Designing an antibody Fv against a DUF86 protein

The target is a DUF86 domain-containing protein from Weissella confusa: MGEKLTNRPALSLILQYIDEANRTGEEARNDFAVFVQTATYYNSISMNIMTIGELVAQLSTNLKNLYTDIPWKQIIGMRNYFAHGYRVMTPADIWETYKSDLPALATVVNRILEETDAELLDAIADGRTHA

The starting Fv, with heavy (H:) and light (L:) chains each numbered sequentially: VH: QVQLKESGPGLVAPSQSLSITCTVSGFDDEYSVDSWIRQPPGKGLEWLGVILGLFNKRYNSAFLSRLSISKDNSKSQVFLKMNSLQTDDTAIYYCVREDPDDSDVWGAGTTVTVSS VL: DVLMTQTPLSLPVSLGDQASISCRSSQSLVLFNGNNFVEWYLQKPGQSPQLLIYKASDRASGVPDRFSGSGSGTDFTLKINRVEAEDLGLYYCFQILERPLTFGGGTKLEIK

Modelled complex:
Amino acid sequence: MGEKLTNRPALSLILQYIDEANRTGEEARNDFAVFVQTATYYNSISMNIMTIGELVAQLSTNLKNLYTDIPWKQIIGMRNYFAHGYRVMTPADIWETYKSDLPALATVVNRILEETDAELLDAIADGRTHA
Amino acid sequence: QVQLKESGPGLVAPSQSLSITCTVSGFDDEYSVDSWIRQPPGKGLEWLGVILGLFNKRYNSAFLSRLSISKDNSKSQVFLKMNSLQTDDTAIYYCVREDPDDSDVWGAGTTVTVSS
Amino acid sequence: DVLMTQTPLSLPVSLGDQASISCRSSQSLVLFNGNNFVEWYLQKPGQSPQLLIYKASDRASGVPDRFSGSGSGTDFTLKINRVEAEDLGLYYCFQILERPLTFGGGTKLEIK
């Protein structure tokens, strides 16, 4: 109780974690070799990706049904594969997610926030407390 | 125990497209990880790409424009498509189920010959 | 692309000998935590490849302890302590740190 977010706070946090990942990547000078050799950069971007995937999973089904052109299951999958061992979310996969998927997601989240006002976002919640 | 079996066309003419189906028997889920690897005659192994679940796909950049991997969980099938075949695409094609517990499962392979 | 250079290309042995196969990468394959993203495979005649070693040194399930892997960074070695007839075939190293994933050229372990 209280740990689940409505759509607007979750979308805002997604953008904040994307921004954090971007700052970490810039500190690494966007260099893959620096990323894989620096525990703090590697762990920070990995945690940001997992957290973003969790936040996307918390977005209401009604919201996701309004934006069917968005690959929601692919984005949520970013979270799930960290648990599947050393071969599944390799350093290269984490890096590509950071470089390509997070910017694409930021564009999508900003579009949702621009196209959907706060009242509509609250109204299309799919019954997080009860259906 | 998961088992994999590739099924392909055998002989294909140059410039045509290749379609190979990997049928998975045993337990299958939406988070499975499946890759494609080929072995040209008398040569070593070459990684083509991987699909993680249904939606996350990663390809060898040498094949990116010609290669597509997809999966249908309802049929327990993984698919490889490759366009614009040339004779040097002749190989044994393997599907591989990557196992998080360190043991991969390989299919027996299917031979594709590209010849006019 | 990460180049995996495997030597020798052919390794004739007598049964009971020790065999050693080398793999060198064009880039470091070690993560900050010490994990090496290198695997070793055996392809027996007429069979698909099977995993022997992962993380450069960990034996896969069911692999006999006469197989051992070692090395870190750019230089990796597979050793077979006492070669048996079932060990004959093609050996490949394989890196999974960086895309595209790449195999070594192979080493054929065969009887003298």

All structures and outcomes here are computed predictions, untested by experiment.

1. Problem: True or false: changing L:phenylalanine 32 to tyrosine and L:leucine 97 to isoleucine would improve on the starting design. Solution: True, it is predicted to bind better, and this candidate becomes the working design. L:Tyr32 keeps the old ring's contacts and adds packing on target Thr38 and a hydrogen bond to target Asn43, which its hydroxyl makes possible. L:Ile97 still touches target Pro91 and gains a backbone hydrogen bond with target Ala92. Either substitution could be responsible.

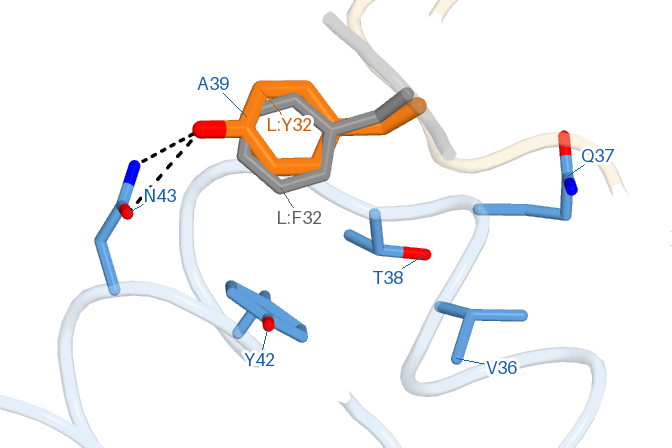
L:phenylalanine 32 to tyrosine beside target Thr38, Tyr42 and Asn43, with the old side chain gray, the new one orange and the target blue. The close-ups each come from a single predicted structure, whose polar contacts are dashed; only those that persist from model to model count as bonds in the text.

2. Problem: With H:asparagine 56 to serine and L:leucine 31 to methionine, would the binder lose grip? Solution: No, its predicted grip stays about the same, and the working design stands. The pose shifts, with H:Ser56 trading target Gln74 for Glu96 and Asp101, and L:Met31 trading target Val36 for Pro91. Gains and losses may cancel.

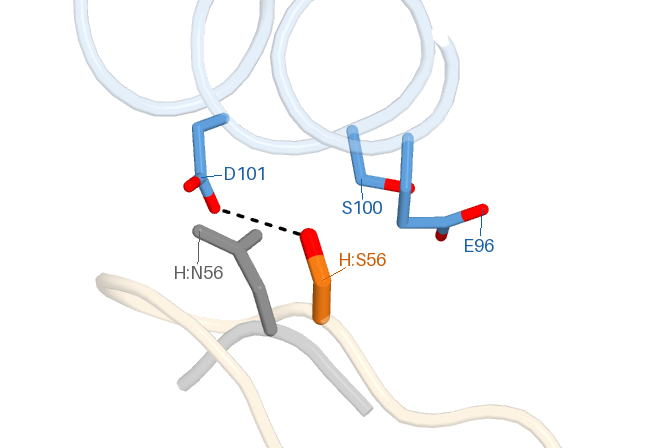
H:asparagine 56 to serine near target Glu96 and Asp101, with the old binder overlaid on the new pose.

3. Problem: How do L:tyrosine 32 to tryptophan, L:tyrosine 54 to arginine and L:isoleucine 96 to valine affect the binder? Solution: It is expected to fall far below the working design. L:Trp32 lacks the bond to target Asn43, and L:Arg54 replaces packing on target Tyr86 with a positive charge near target Arg87, which probably repels it. L:Val96 keeps the old contacts.

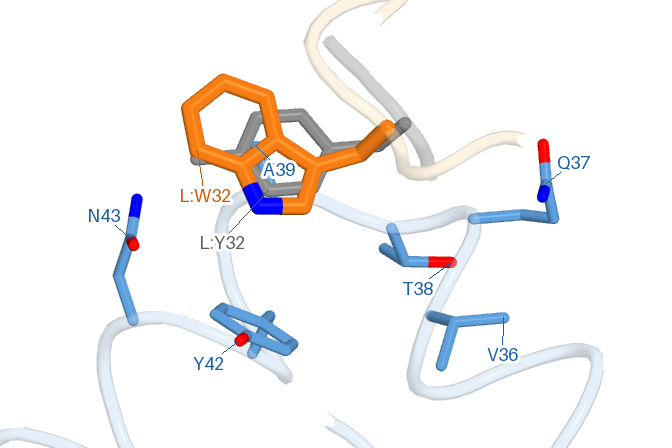
L:tyrosine 32 to tryptophan beside target Tyr42 and Asn43.

4. Problem: Do H:phenylalanine 55 to glycine, L:phenylalanine 37 to tyrosine and L:isoleucine 97 to phenylalanine enhance affinity? Solution: No, predicted affinity is comparable, and none is kept. In a shifted pose, H:Gly55 gives up target Lys73 and Gln74, and L:Tyr37 exchanges target Tyr86 for Thr90. The larger L:Phe97 reaches target Phe32 and Val36, perhaps compensating.

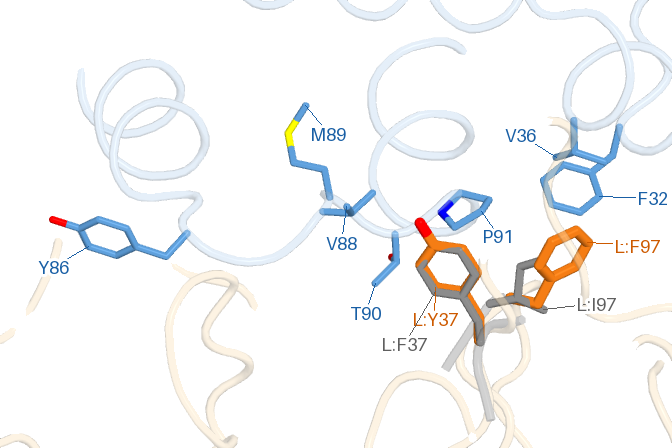
L:isoleucine 97 to phenylalanine and L:phenylalanine 37 to tyrosine among target Phe32, Val36, Thr90 and Pro91.

5. Problem: True or false: a candidate with L:serine 28 to tyrosine, L:phenylalanine 37 to alanine and L:glutamate 39 to proline would outperform the working design. Solution: False, it is predicted to do far worse. No reliable pose emerges, so the new contacts are unknown. It sacrifices a ring that lay against target Tyr86 and Pro91 and a salt bridge to target Arg87, and proline may also distort the backbone.

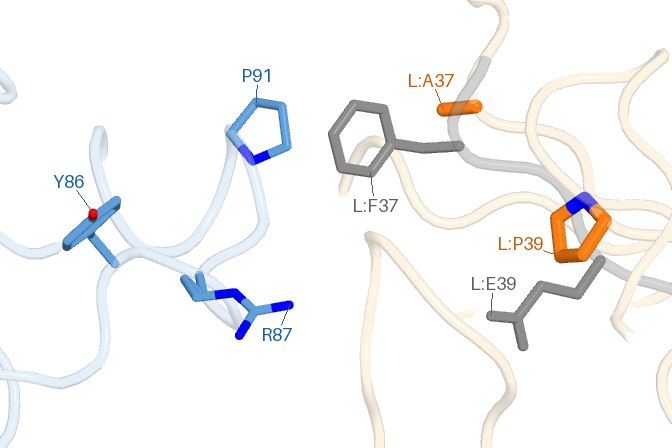
L:glutamate 39 to proline and L:phenylalanine 37 to alanine with target Tyr86, Arg87 and Pro91.

6. Problem: Would H:leucine 52 to isoleucine and H:asparagine 56 to threonine loosen the binder's grip? Solution: Yes, its modelled grip loosens. H:Thr56 leaves target Gln74 to bond with target Asp101, while H:Ile52 loses hold of target Tyr81 and Val88. Branching next to the backbone may fit poorly in this loop.

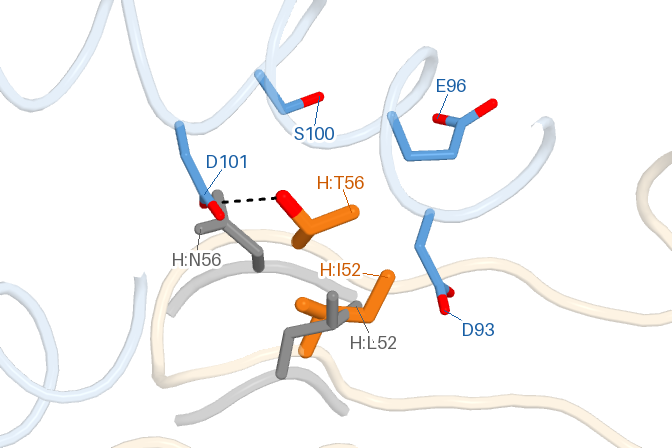
H:asparagine 56 to threonine and H:leucine 52 to isoleucine near target Asp93 and Asp101, with the old binder overlaid on the new pose.

7. Problem: Evaluate L:tyrosine 32 to phenylalanine with L:glutamate 39 to glutamine. Solution: The candidate is predicted to underperform by a wide margin. The pose moves, and L:Phe32 loses the bonds to target Asn43 and Val36. Neutral L:Gln39 no longer holds target Tyr86 or Arg87. Weakening two polar anchors together may explain the drop.

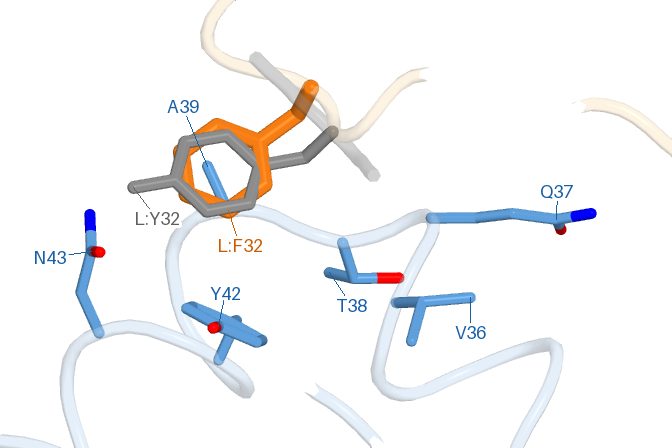
L:tyrosine 32 to phenylalanine beside target Val36, Tyr42 and Asn43.

8. Problem: Does affinity rise with H:tyrosine 31 to isoleucine and H:phenylalanine 55 to glycine? Solution: No, computed affinity is diminished. H:Ile31 touches target His84 instead of Asn80, and H:Gly55 has no side chain to rest on target Lys73 and Gln74. The loss of two aromatic surfaces apparently goes uncompensated.

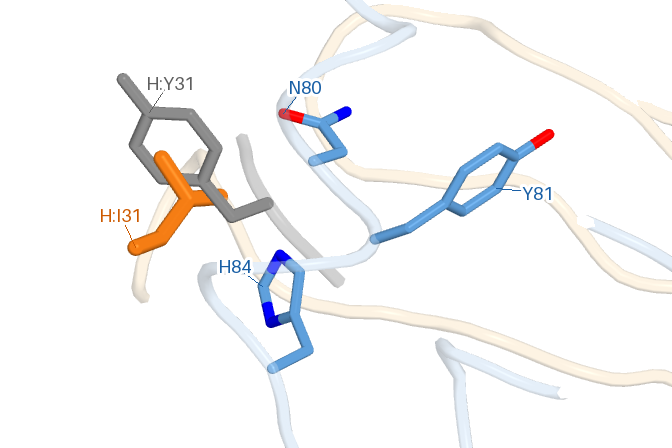
H:tyrosine 31 to isoleucine near target Asn80, Tyr81 and His84.

9. Problem: True or false: H:valine 33 to lysine, H:proline 100 to glutamate and L:glutamate 98 to glutamine would improve binding. Solution: True, binding is predicted to improve, and all three enter the working design. Where valine only lay against target Tyr81 and Val88, the long, positive H:Lys33 bonds to the backbone of target Arg87 and Val88 and pairs with target Asp93. Two formerly marginal positions also engage: H:Glu100 bonds through its backbone to target Arg87, and L:Gln98 meets target Phe32. The credit cannot be divided.

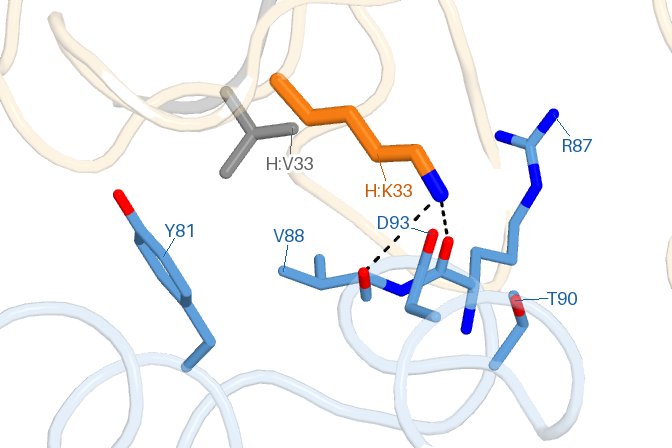
H:valine 33 to lysine among target Arg87, Val88 and Asp93.

10. Problem: With H:aspartate 101 to tyrosine, L:tyrosine 54 to histidine and L:isoleucine 97 to threonine, would the binder lose grip? Solution: Yes, its predicted grip loosens sharply. H:Asp101 bonds to the backbone of target Tyr86 and Arg87, whereas H:Tyr101 finds no lasting contact, perhaps being too bulky for that loop. L:His54 and L:Thr97 retain their target partners.

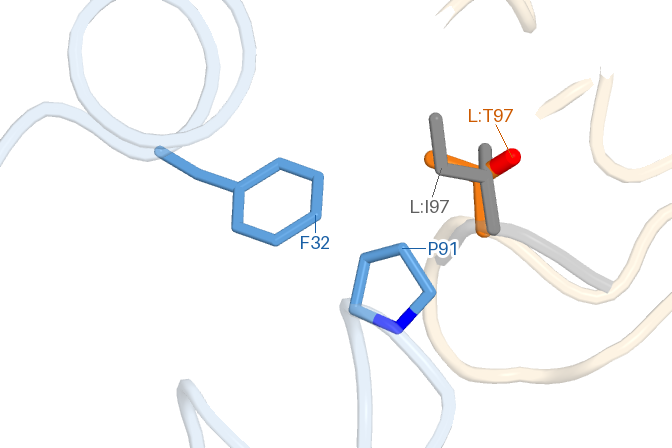
L:isoleucine 97 to threonine beside target Phe32 and Pro91.

11. Problem: How do H:phenylalanine 55 to leucine, H:aspartate 104 to serine and L:glutamate 39 to asparagine affect the binder? Solution: It is expected to match the working design, which stays. H:Leu55 covers target Lys73 and Gln74 as the ring did. The other substitutions remove salt bridges to target Arg87, and the contacts do not clearly explain why this is tolerated.

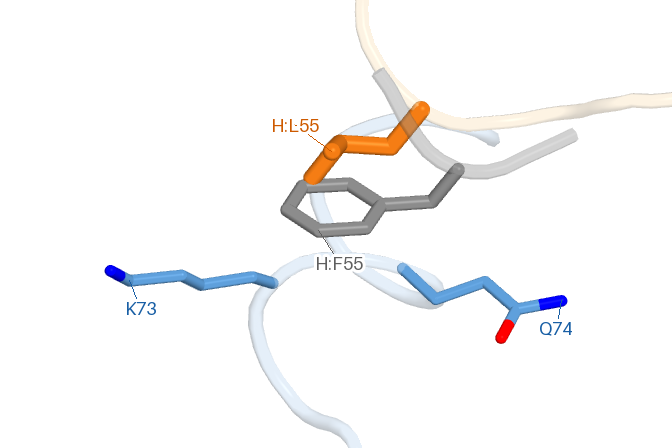
H:phenylalanine 55 to leucine beside target Lys73 and Gln74.

12. Problem: Do H:lysine 57 to proline and L:arginine 99 to leucine enhance affinity? Solution: Yes, predicted affinity is enhanced, and both join the working design. L:Leu99 gives up a salt bridge to target Asp93 and nestles against target Ala92 and Glu96. With H:Lys33 already pairing with that aspartate, the arginine may be dispensable. Neither H:Lys57 nor H:Pro57 steadily touches the target, though proline could help by stiffening its loop.

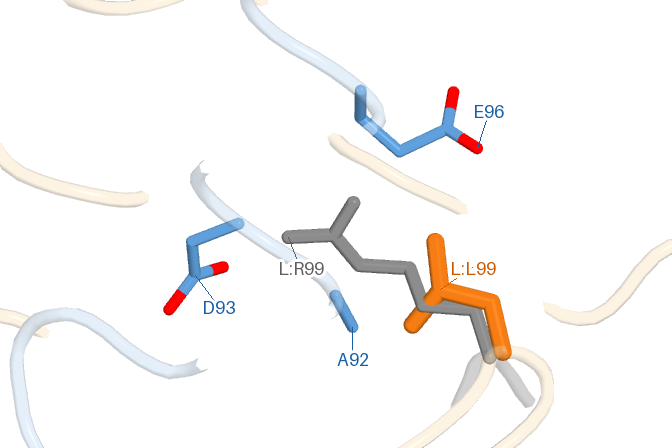
L:arginine 99 to leucine near target Ala92, Asp93 and Glu96.

13. Problem: True or false: a candidate with H:leucine 52 to glutamine and L:isoleucine 97 to valine would outperform the working design. Solution: False, it is predicted to underperform. H:Gln52 gains hydrogen bonds to target Tyr81 and Val88 but leaves target Asp93, and the shorter L:Val97 misses target Phe32. The new bonds may not repay lost packing and the cost of burying an amide.

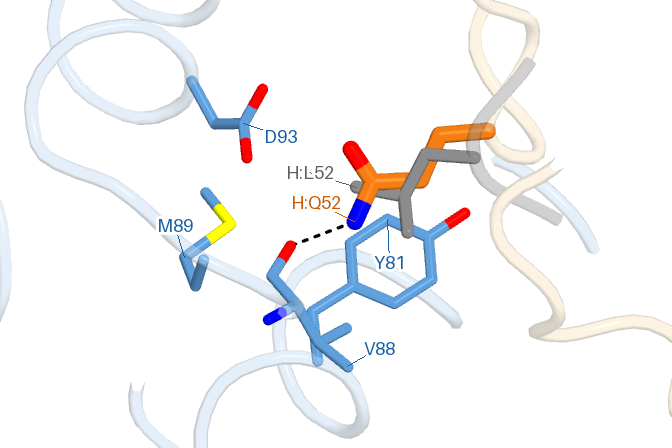
H:leucine 52 to glutamine among target Tyr81, Val88 and Asp93.

14. Problem: Would H:aspartate 101 to glutamine and L:isoleucine 97 to asparagine cost the binder grip? Solution: Yes, its computed grip weakens. H:Gln101 abandons the aspartate's bonds to the target backbone from Gly85 to Val88, and polar L:Asn97 loses the nonpolar contact with target Pro91. Either loss could matter.

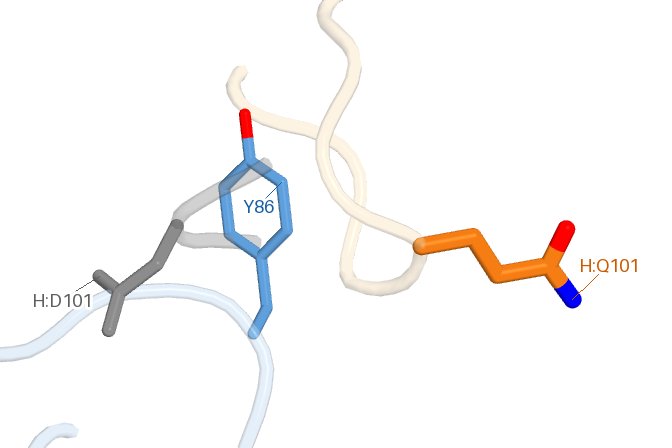
H:aspartate 101 to glutamine near target Tyr86, with the old binder overlaid on the new pose.

15. Problem: Evaluate H:tyrosine 31 to glutamine with H:leucine 54 to tyrosine. Solution: The candidate is predicted to tie with the working design and is not adopted. H:Tyr54 lies against target Lys73 and Gln74, where leucine only grazed the latter. H:Gln31 touches target Tyr81 without the former backbone bond, and H:Glu30 loses its salt bridge to target Lys73, plausibly offsetting the gain.

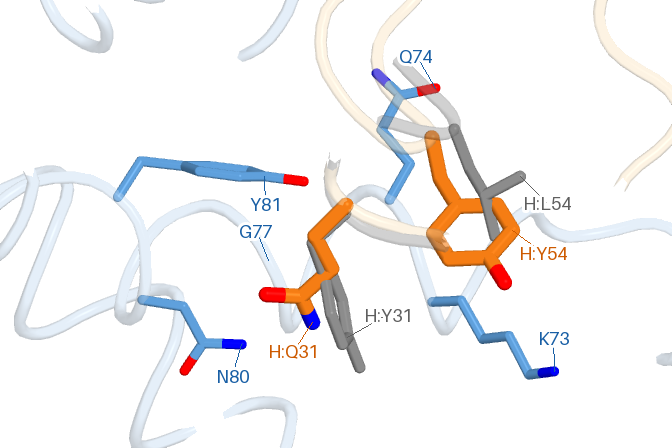
H:leucine 54 to tyrosine and H:tyrosine 31 to glutamine near target Lys73, Gln74 and Tyr81.

16. Problem: Is affinity enhanced by H:aspartate 101 to asparagine and L:isoleucine 96 to histidine? Solution: No, modelled affinity is comparable, and neither is kept. H:Asn101 releases the target loop, and L:His96 keeps target Tyr86 but loses Arg87 and Thr90. A salt bridge gained between H:Glu98 and target Arg87 hardly explains the tie, since it also appears in candidate 14.

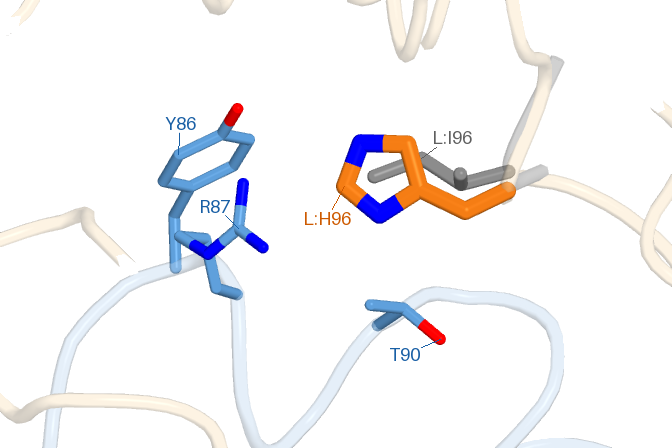
L:isoleucine 96 to histidine beside target Tyr86, Arg87 and Thr90.

The best design is candidate 12, which also carries the substitutions of candidates 1 and 9 and is predicted to bind far better than the start: VH: QVQLKESGPGLVAPSQSLSITCTVSGFDDEYSKDSWIRQPPGKGLEWLGVILGLFNPRYNSAFLSRLSISKDNSKSQVFLKMNSLQTDDTAIYYCVREDEDDSDVWGAGTTVTVSS VL: DVLMTQTPLSLPVSLGDQASISCRSSQSLVLYNGNNFVEWYLQKPGQSPQLLIYKASDRASGVPDRFSGSGSGTDFTLKINRVEAEDLGLYYCFQIIQLPLTFGGGTKLEIK

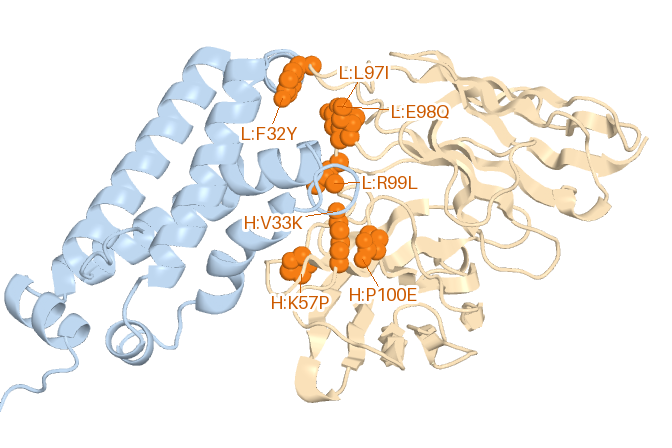
The final complex, with the target pale blue, the binder pale orange and side chains that differ from the start as orange spheres.

The predictions favor a binder that surrounds the target loop from His84 to Thr90. Aromatic L:Phe37 and L:Tyr54 meet target Tyr86, acidic L:Glu39 and H:Asp104 pair with target Arg87, and H:Asp101 and H:Lys33 bond to the loop's backbone, the lysine also reaching target Asp93. These acids are not indispensable, since candidates with small polar replacements tie. On the neighbouring helices, the favored design sets a hydroxyl-bearing ring, L:Tyr32, at target Asn43, and nonpolar H:Leu52, L:Ile97 and L:Leu99 against target Tyr81, Pro91 and Ala92 respectively.

Because substitutions come in groups, each warning is an inference. The predictions argue against positive charge in place of L:Tyr54, larger residues for H:Asp101, replacing L:Tyr32 or H:Leu52, smaller or polar residues for L:Ile97, and proline or glutamine for L:Glu39.